# Fitting a nanobody to a leucine rich repeat variant

How can a binder grip a helical surface where arginines lie beside hydrophobic side chains? Each arginine has a charged tip that is costly to bury and a hydrocarbon stem that can be packed against. This is the problem posed by the target, a leucine rich repeat variant from a Deltaproteobacteria bacterium.

Target sequence: MQSKDNDVPKNLFQQIRDMTVAQKIEFSRRAGKEARSILLRDPSKVVQMAVIQSPKITESEILMVARNRQVEDDVLRYIVSRRDWIKNYSIKVALVNNPKTPMAVALRLIPSLAPKDLSNLVRSKAVPRALAAAAERRLKEMRR

Starting nanobody: EVQLVESGGGLVQAGGSLRLSCVASGITSSDFYMAWYRQPPGNERDWVATILGSYTFYADSVKGRFTVSRDNAKNTLYLQMNSLEPEDTATYYCWDIENIIWGQGTLVTVSS

In silico complex, binder last:
Amino acid sequence: MQSKDNDVPKNLFQQIRDMTVAQKIEFSRRAGKEARSILLRDPSKVVQMAVIQSPKITESEILMVARNRQVEDDVLRYIVSRRDWIKNYSIKVALVNNPKTPMAVALRLIPSLAPKDLSNLVRSKAVPRALAAAAERRLKEMRR
Amino acid sequence: EVQLVESGGGLVQAGGSLRLSCVASGITSSDFYMAWYRQPPGNERDWVATILGSYTFYADSVKGRFTVSRDNAKNTLYLQMNSLEPEDTATYYCWDIENIIWGQGTLVTVSS
Repeated sequence: MQSKDNDVPKNLFQQIRDMTVAQKIEFSRRAGKEARSILLRDPSKVVQMAVIQSPKITESEILMVARNRQVEDDVLRYIVSRRDWIKNYSIKVALVNNPKTPMAVALRLIPSLAPKDLSNLVRSKAVPRALAAAAERRLKEMRR
Repeated sequence: EVQLVESGGGLVQAGGSLRLSCVASGITSSDFYMAWYRQPPGNERDWVATILGSYTFYADSVKGRFTVSRDNAKNTLYLQMNSLEPEDTATYYCWDIENIIWGQGTLVTVSS
């Protein structure tokens, strides 16, 4: 039973799958947006962290990562460590709605959220009850 | 209440070294989730380095010259700065990622 996979050009996913961790890290520096998307889902945290440091990474990619519930939690911490990203309101909203965002971080972001996004948190089934309660308290403070 | 106090800044000649300290109060010793920033005169704060537990990250401009490290027993974050250049002149700040709190800063001046 001979497969013909070797005779067919590898797609980008297959090419990346065959790389070592060291090769993936080196590739992440020059990779295009599609390749970075694949590498951000790599099982190696070291690879994920290398990709998010790429000089080519865009704010829209950071937003997509902030929404992704499957990335390593230290990837989310790195995003938070970059003030230029956390200033972006959409990224703040993505982070507080991500259950992998550290609770202390999510709680600290609550005061900066608009009432509509706080209301969404109160009704959300995806976030911890403590965060929803903090959002509700903030809403009550704002309505006084 | 988390407080951060930077120290170790000063005047140094180009090619020299300095080690900055950031003492954190009110943080547990289990993990350090912190960053170093710097603000050159008349400019905005620039990211320098991030430490997430055992992971460290550096801006391209400082890679190979700067090293971040920690001493959990002292609740202290360090920034070892080697091969300093005049362009490294700035006020250096540590930043607590989880509490979103800055220190007051320590001035580093690198003369030619």

All structures and outcomes here are computed, and none has been measured. Numbering is sequential along each chain. Every substitution is in the binder, and each round is built on and compared with the running best.

## Round 1

Does L52->F impair binding to the target?

Prediction: Yes, severely. In CDR2, L52 rests against target D74, R77 and Y78. With phenylalanine no reliable pose emerges, suggesting that the rigid ring fits this space poorly.

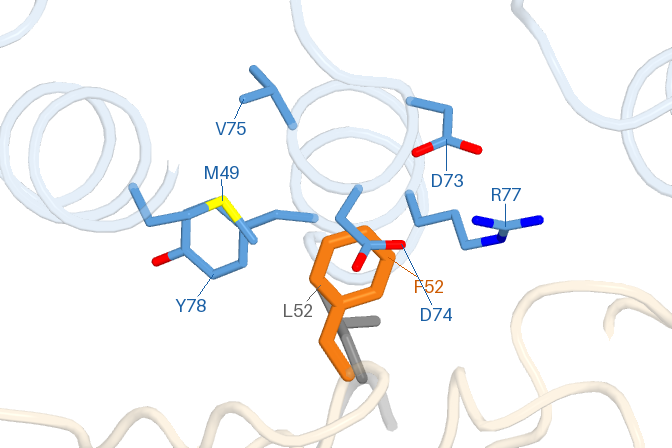
L52->F on the earlier pose near target D74, R77 and Y78, with the old side chain gray, the new one orange and target residues blue. Only one of the repeated predictions is pictured each time, with dashes for its possible hydrogen bonds; the text goes by what most predictions agree on, which may be fewer bonds.

## Round 2

What would you expect from S29->F/E98->L?

Prediction: Expect much weaker binding. S29 in CDR1 has no steady target contact, while E98 in CDR3 forms a salt bridge with target R77. Leucine cannot make that bridge, but the variant has no dependable pose, and either substitution could be responsible.

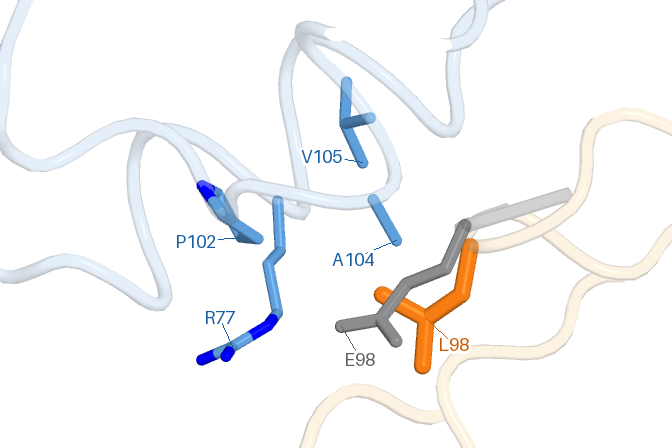
E98->L on the earlier pose, near target R77, P102, A104 and V105.

## Round 3

Is E98->L/I100->D favourable or unfavourable for binding?

Prediction: Favourable, and it becomes the running best. The pose shifts, and position 98 trades its bridge to target R77 for packing against target A104 and V105. Also in CDR3, I100 only leaned on target R108, whereas D100 keeps that contact and forms salt bridges with target R83 and R108. Both changes look chemically apt, though this round cannot divide the credit.

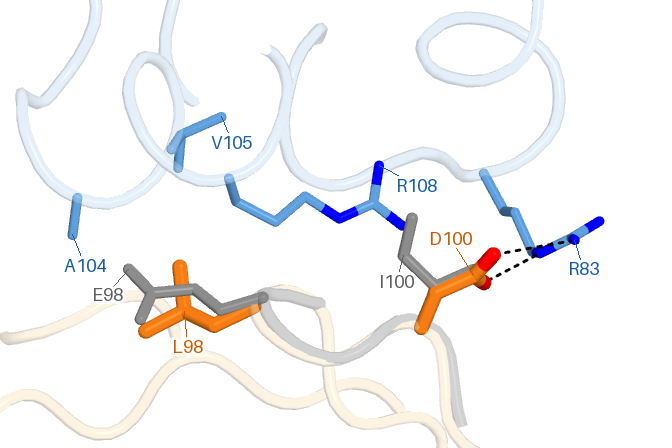
E98->L/I100->D near target R83, A104, V105 and R108, with the old binder on the new pose.

## Round 4

Is D100->S better, worse or the same as the running best?

Prediction: Far worse. Serine gives up the bridges to target R83 and R108, and binder I97 loses its backbone hydrogen bond to R108. A small polar group apparently cannot stand in for the charge.

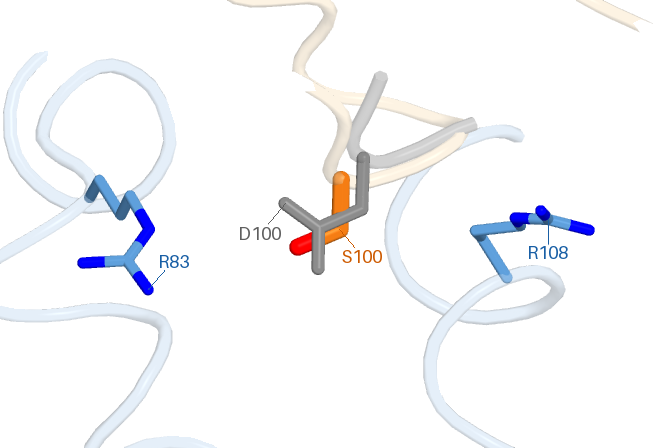
D100->S beside target R83 and R108.

## Round 5

Does G53->N improve binding?

Prediction: Yes, and it is carried forward. Neither residue at this CDR2 position steadily touches the target, so direct contacts do not explain the gain. Elsewhere, binder Y33 meets target P102, and binder Y55 leaves target D74 and hydrogen bonds to target R77. Replacing flexible glycine may adjust the loop.

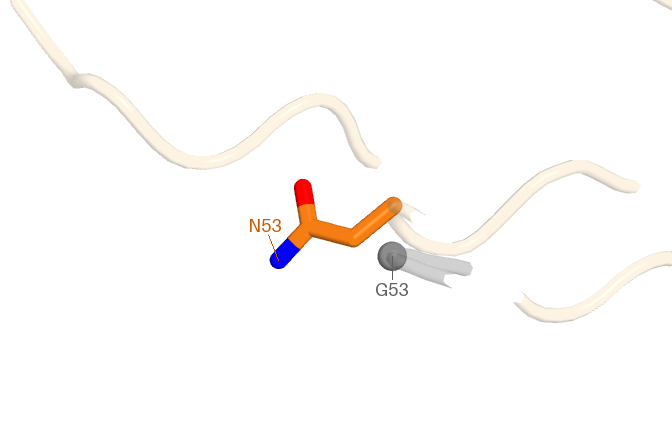
G53->N, with no target residue close enough to draw.

## Round 6

Does T50->N/Y58->L impair binding?

Prediction: Yes, greatly. In CDR2, T50 sits against target S81, whereas N50 only grazes target R29 and Q53. L58 loses the tyrosine's faint contact with Q53. The pose shifts, separating binder Y55 from target R77 and binder Y33 from target V105, which may account for the cost.

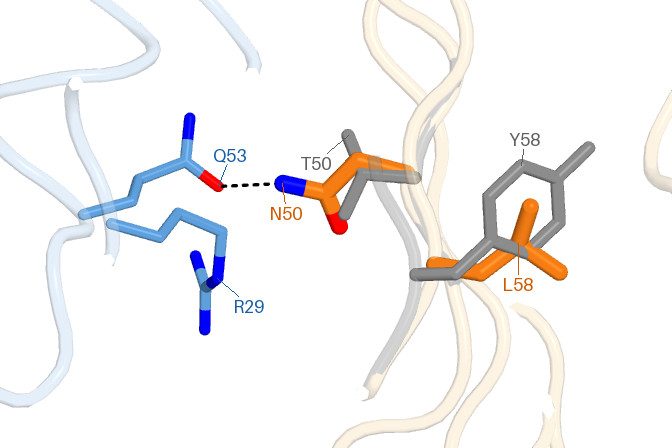
T50->N/Y58->L near target R29 and Q53, with the old binder on the new pose.

## Round 7

What would you expect from D31->F/D100->E?

Prediction: Expect far weaker binding. D31 in CDR1 touches target A104, and D100 bridges target R83 and R108. The variant cannot be placed with confidence. Glutamate keeps the charge, so its extra length, the bulky F31 or both may be at fault.

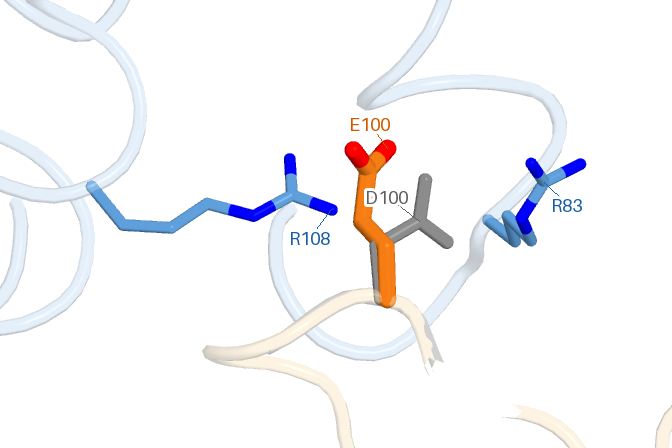
D100->E on the earlier pose, near target R83 and R108.

## Round 8

Is L52->Y/Y55->I favourable or unfavourable?

Prediction: Unfavourable. Y52 lies against target R77, as leucine did. Also in CDR2, I55 touches target D74 but gives up the tyrosine's packing and hydrogen bond with R77, while binder L98 loses target V105. New contacts from binder Y33 to target V80 and the R77 backbone apparently do not compensate.

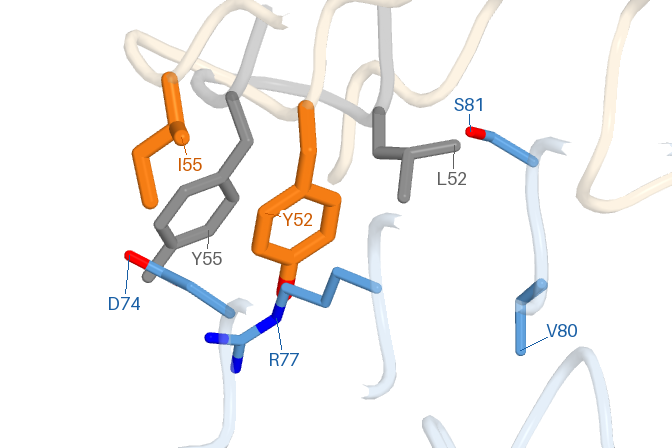
L52->Y/Y55->I beside target D74, R77, V80 and S81.

## Round 9

Is T50->Y/Y58->N better, worse or the same as the running best?

Prediction: Much worse. T50 rests on target S81 and Y58 brushes target Q53, but the variant finds no convincing pose. Tyrosine may crowd position 50, although, as in round 6, losing Y58 could also matter.

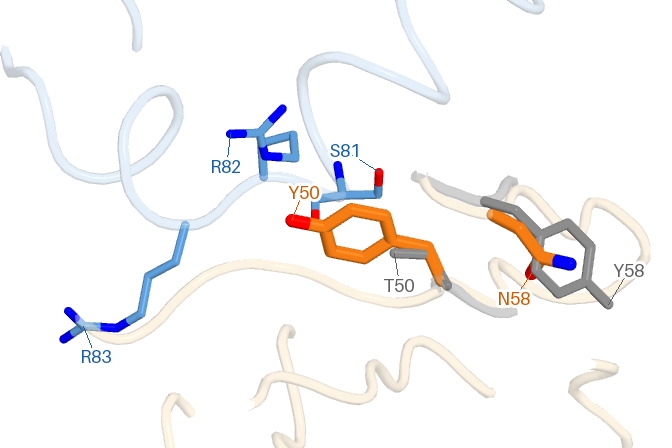
T50->Y/Y58->N on the earlier pose, near target S81, R82 and R83.

## Round 10

Does D31->L improve binding?

Prediction: No, it makes binding worse. Leucine loses the aspartate's contact with target A104 and finds no steady replacement, while binder Y33 leaves target P102. An acid may also suit this positively charged surface better.

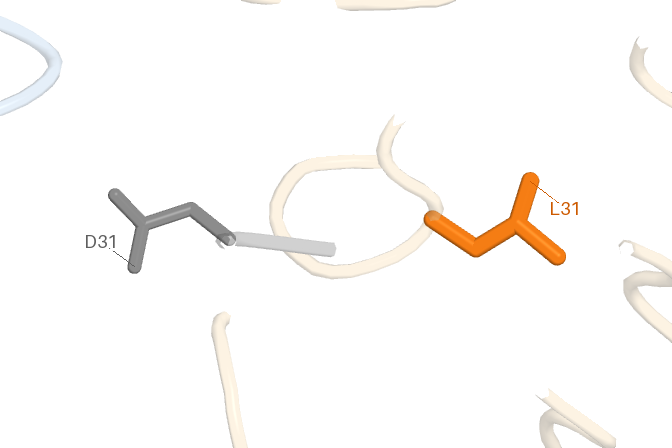
D31->L, with the old binder on the new pose and no target residue close enough to draw.

## Round 11

Does W95->D impair binding?

Prediction: Yes, severely. This CDR3 tryptophan spreads across target R82, R83 and I86. Aspartate replaces that packing with a salt bridge to R83, and binder D100 loses its bridge to target R108. A broad ring seems more valuable here than another charge.

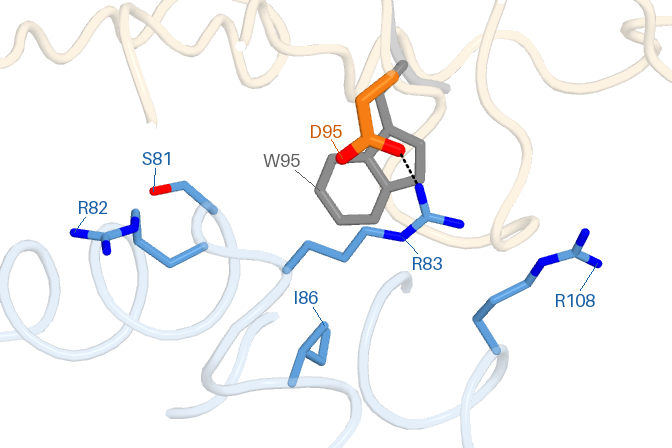
W95->D beside target R82, R83, I86 and R108.

## Round 12

What would you expect from D100->Y?

Prediction: Expect much weaker binding. Tyrosine cannot form the aspartate's salt bridges with target R83 and R108, and no reliable pose remains. Aromatic rings can stack on arginine, but that appears a poor exchange here.

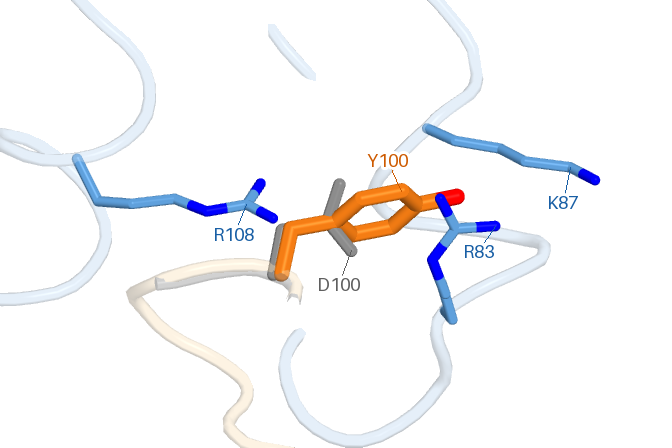
D100->Y on the earlier pose, near target R83, K87 and R108.

## Round 13

Is L98->F favourable or unfavourable?

Prediction: Favourable, and it joins the running best. Leucine touched target A104 and V105, while phenylalanine settles against target V80, R108 and L109, plausibly covering this largely hydrophobic patch better. Binder Y33 moves from target P102 and V105 to R108, and binder T50 gains a hydrogen bond to the target S81 backbone.

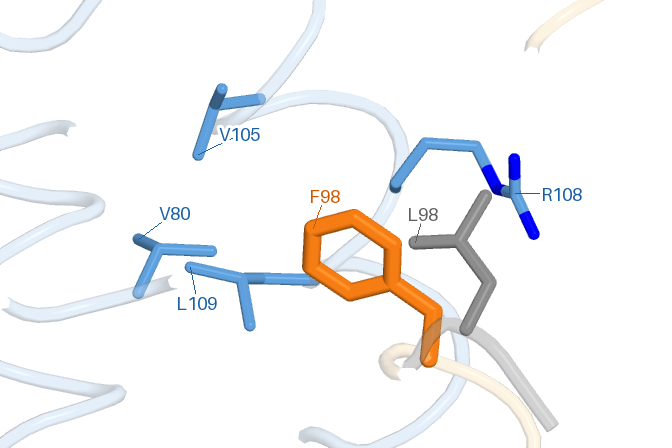
L98->F near target V80, V105, R108 and L109, with the old binder on the new pose.

## Round 14

Is L52->Y better, worse or the same as the running best?

Prediction: Far worse. Tyrosine keeps the contact with target R77 and adds target V105, while binder I97 packs against target V80 and S81. These gains do not explain the decline, though round 1 also suggests that position 52 tolerates rings poorly.

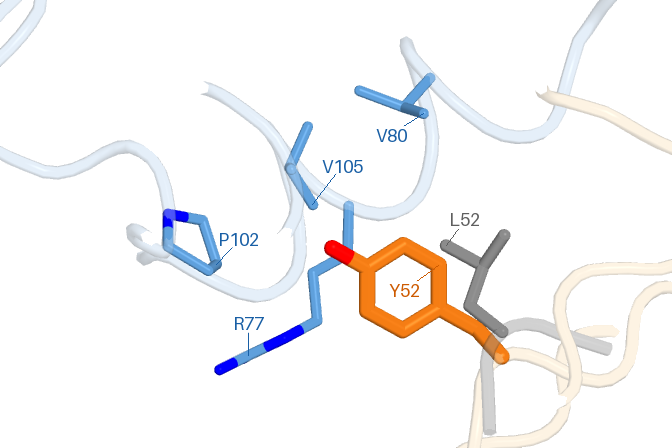
L52->Y beside target R77, V80, P102 and V105.

## Round 15

Does F98->R improve binding?

Prediction: No, it weakens binding. The ring's packing on target V80, R108 and L109 disappears, and the binder adopts a different pose. There R98 forms a salt bridge with target D74 but lies against the like-charged target K45. A positive side chain probably suits the original patch poorly.

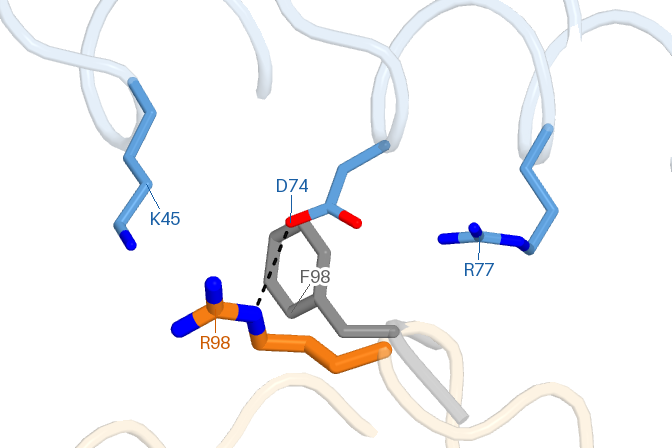
F98->R near target K45, D74 and R77, with the old binder on the new pose.

## Round 16

Does I97->F impair binding?

Prediction: Yes, binding is impaired. In CDR3, I97 only skims target V80 and S81. Phenylalanine reaches target V80, I86, V105 and R108, with a backbone hydrogen bond to R108. However, binder Y33, W95 and F98 lose target R108, R82 and V80 respectively, so the ring may be competing with its neighbours.

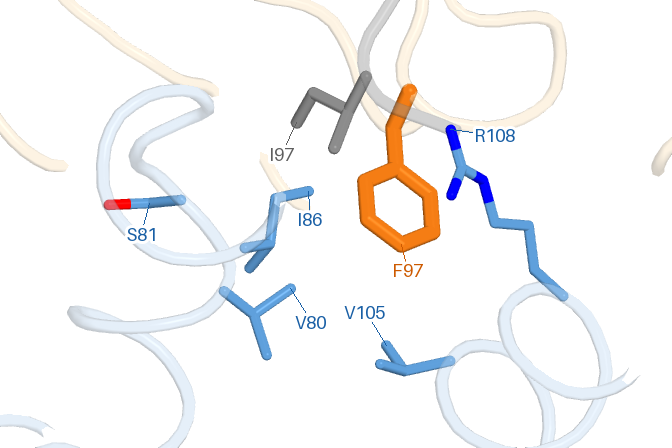
I97->F beside target V80, S81, I86, V105 and R108.

## Round 17

What would you expect from D100->I?

Prediction: Expect far weaker binding. Restoring the starting isoleucine removes the salt bridge to target R83 and leaves no trustworthy pose. This supports a role for aspartate in the gain of round 3.

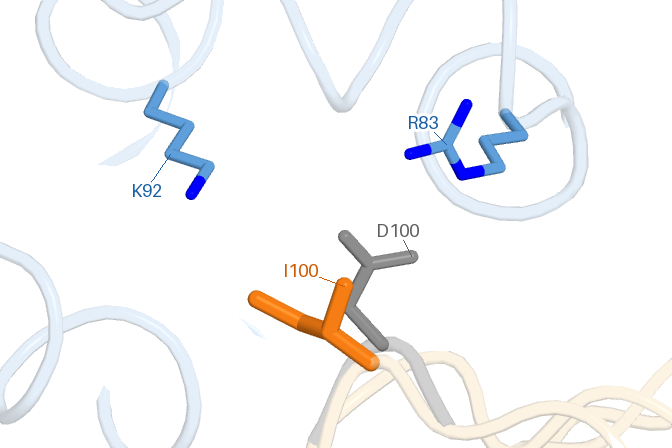
D100->I on the earlier pose, near target R83 and K92.

## Which design comes out best?

The overall best carries G53->N/E98->F/I100->D. It has a confidently modelled interface and is predicted to bind far better than the start.

Final nanobody: EVQLVESGGGLVQAGGSLRLSCVASGITSSDFYMAWYRQPPGNERDWVATILNSYTFYADSVKGRFTVSRDNAKNTLYLQMNSLEPEDTATYYCWDIFNDIWGQGTLVTVSS

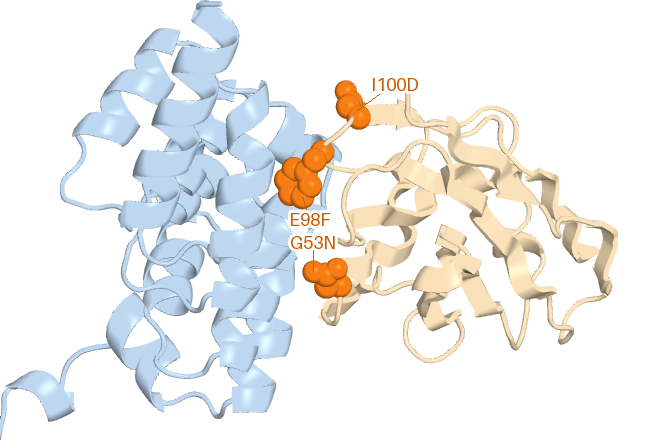
The final complex, with the target pale blue, the binder pale orange and side chains that differ from the start as orange spheres.

## What does this target want from a binder?

The predictions favour precisely placed acids among aromatic side chains. In CDR3, they favour aspartate at 100 to pair with target R83, phenylalanine at 98 over target V80, R108 and L109, and tryptophan at 95 across target R82, R83 and I86. In CDR1 they favour D31, which ends up bridging to target R108.

In CDR2, they favour L52 and Y55 against target R77, T50 on target S81, and asparagine over glycine at 53. The evidence for T50 and Y55 comes only from paired substitutions. Binder Y33, Y37, W47, F57, D60 and W102 complete the modelled interface but are untested.

The predictions argue against rings at 52 or 97, arginine at 98, uncharged residues at 100 and an acid at 95. An added contact appears to be a poor bargain when it costs neighbouring residues their packing.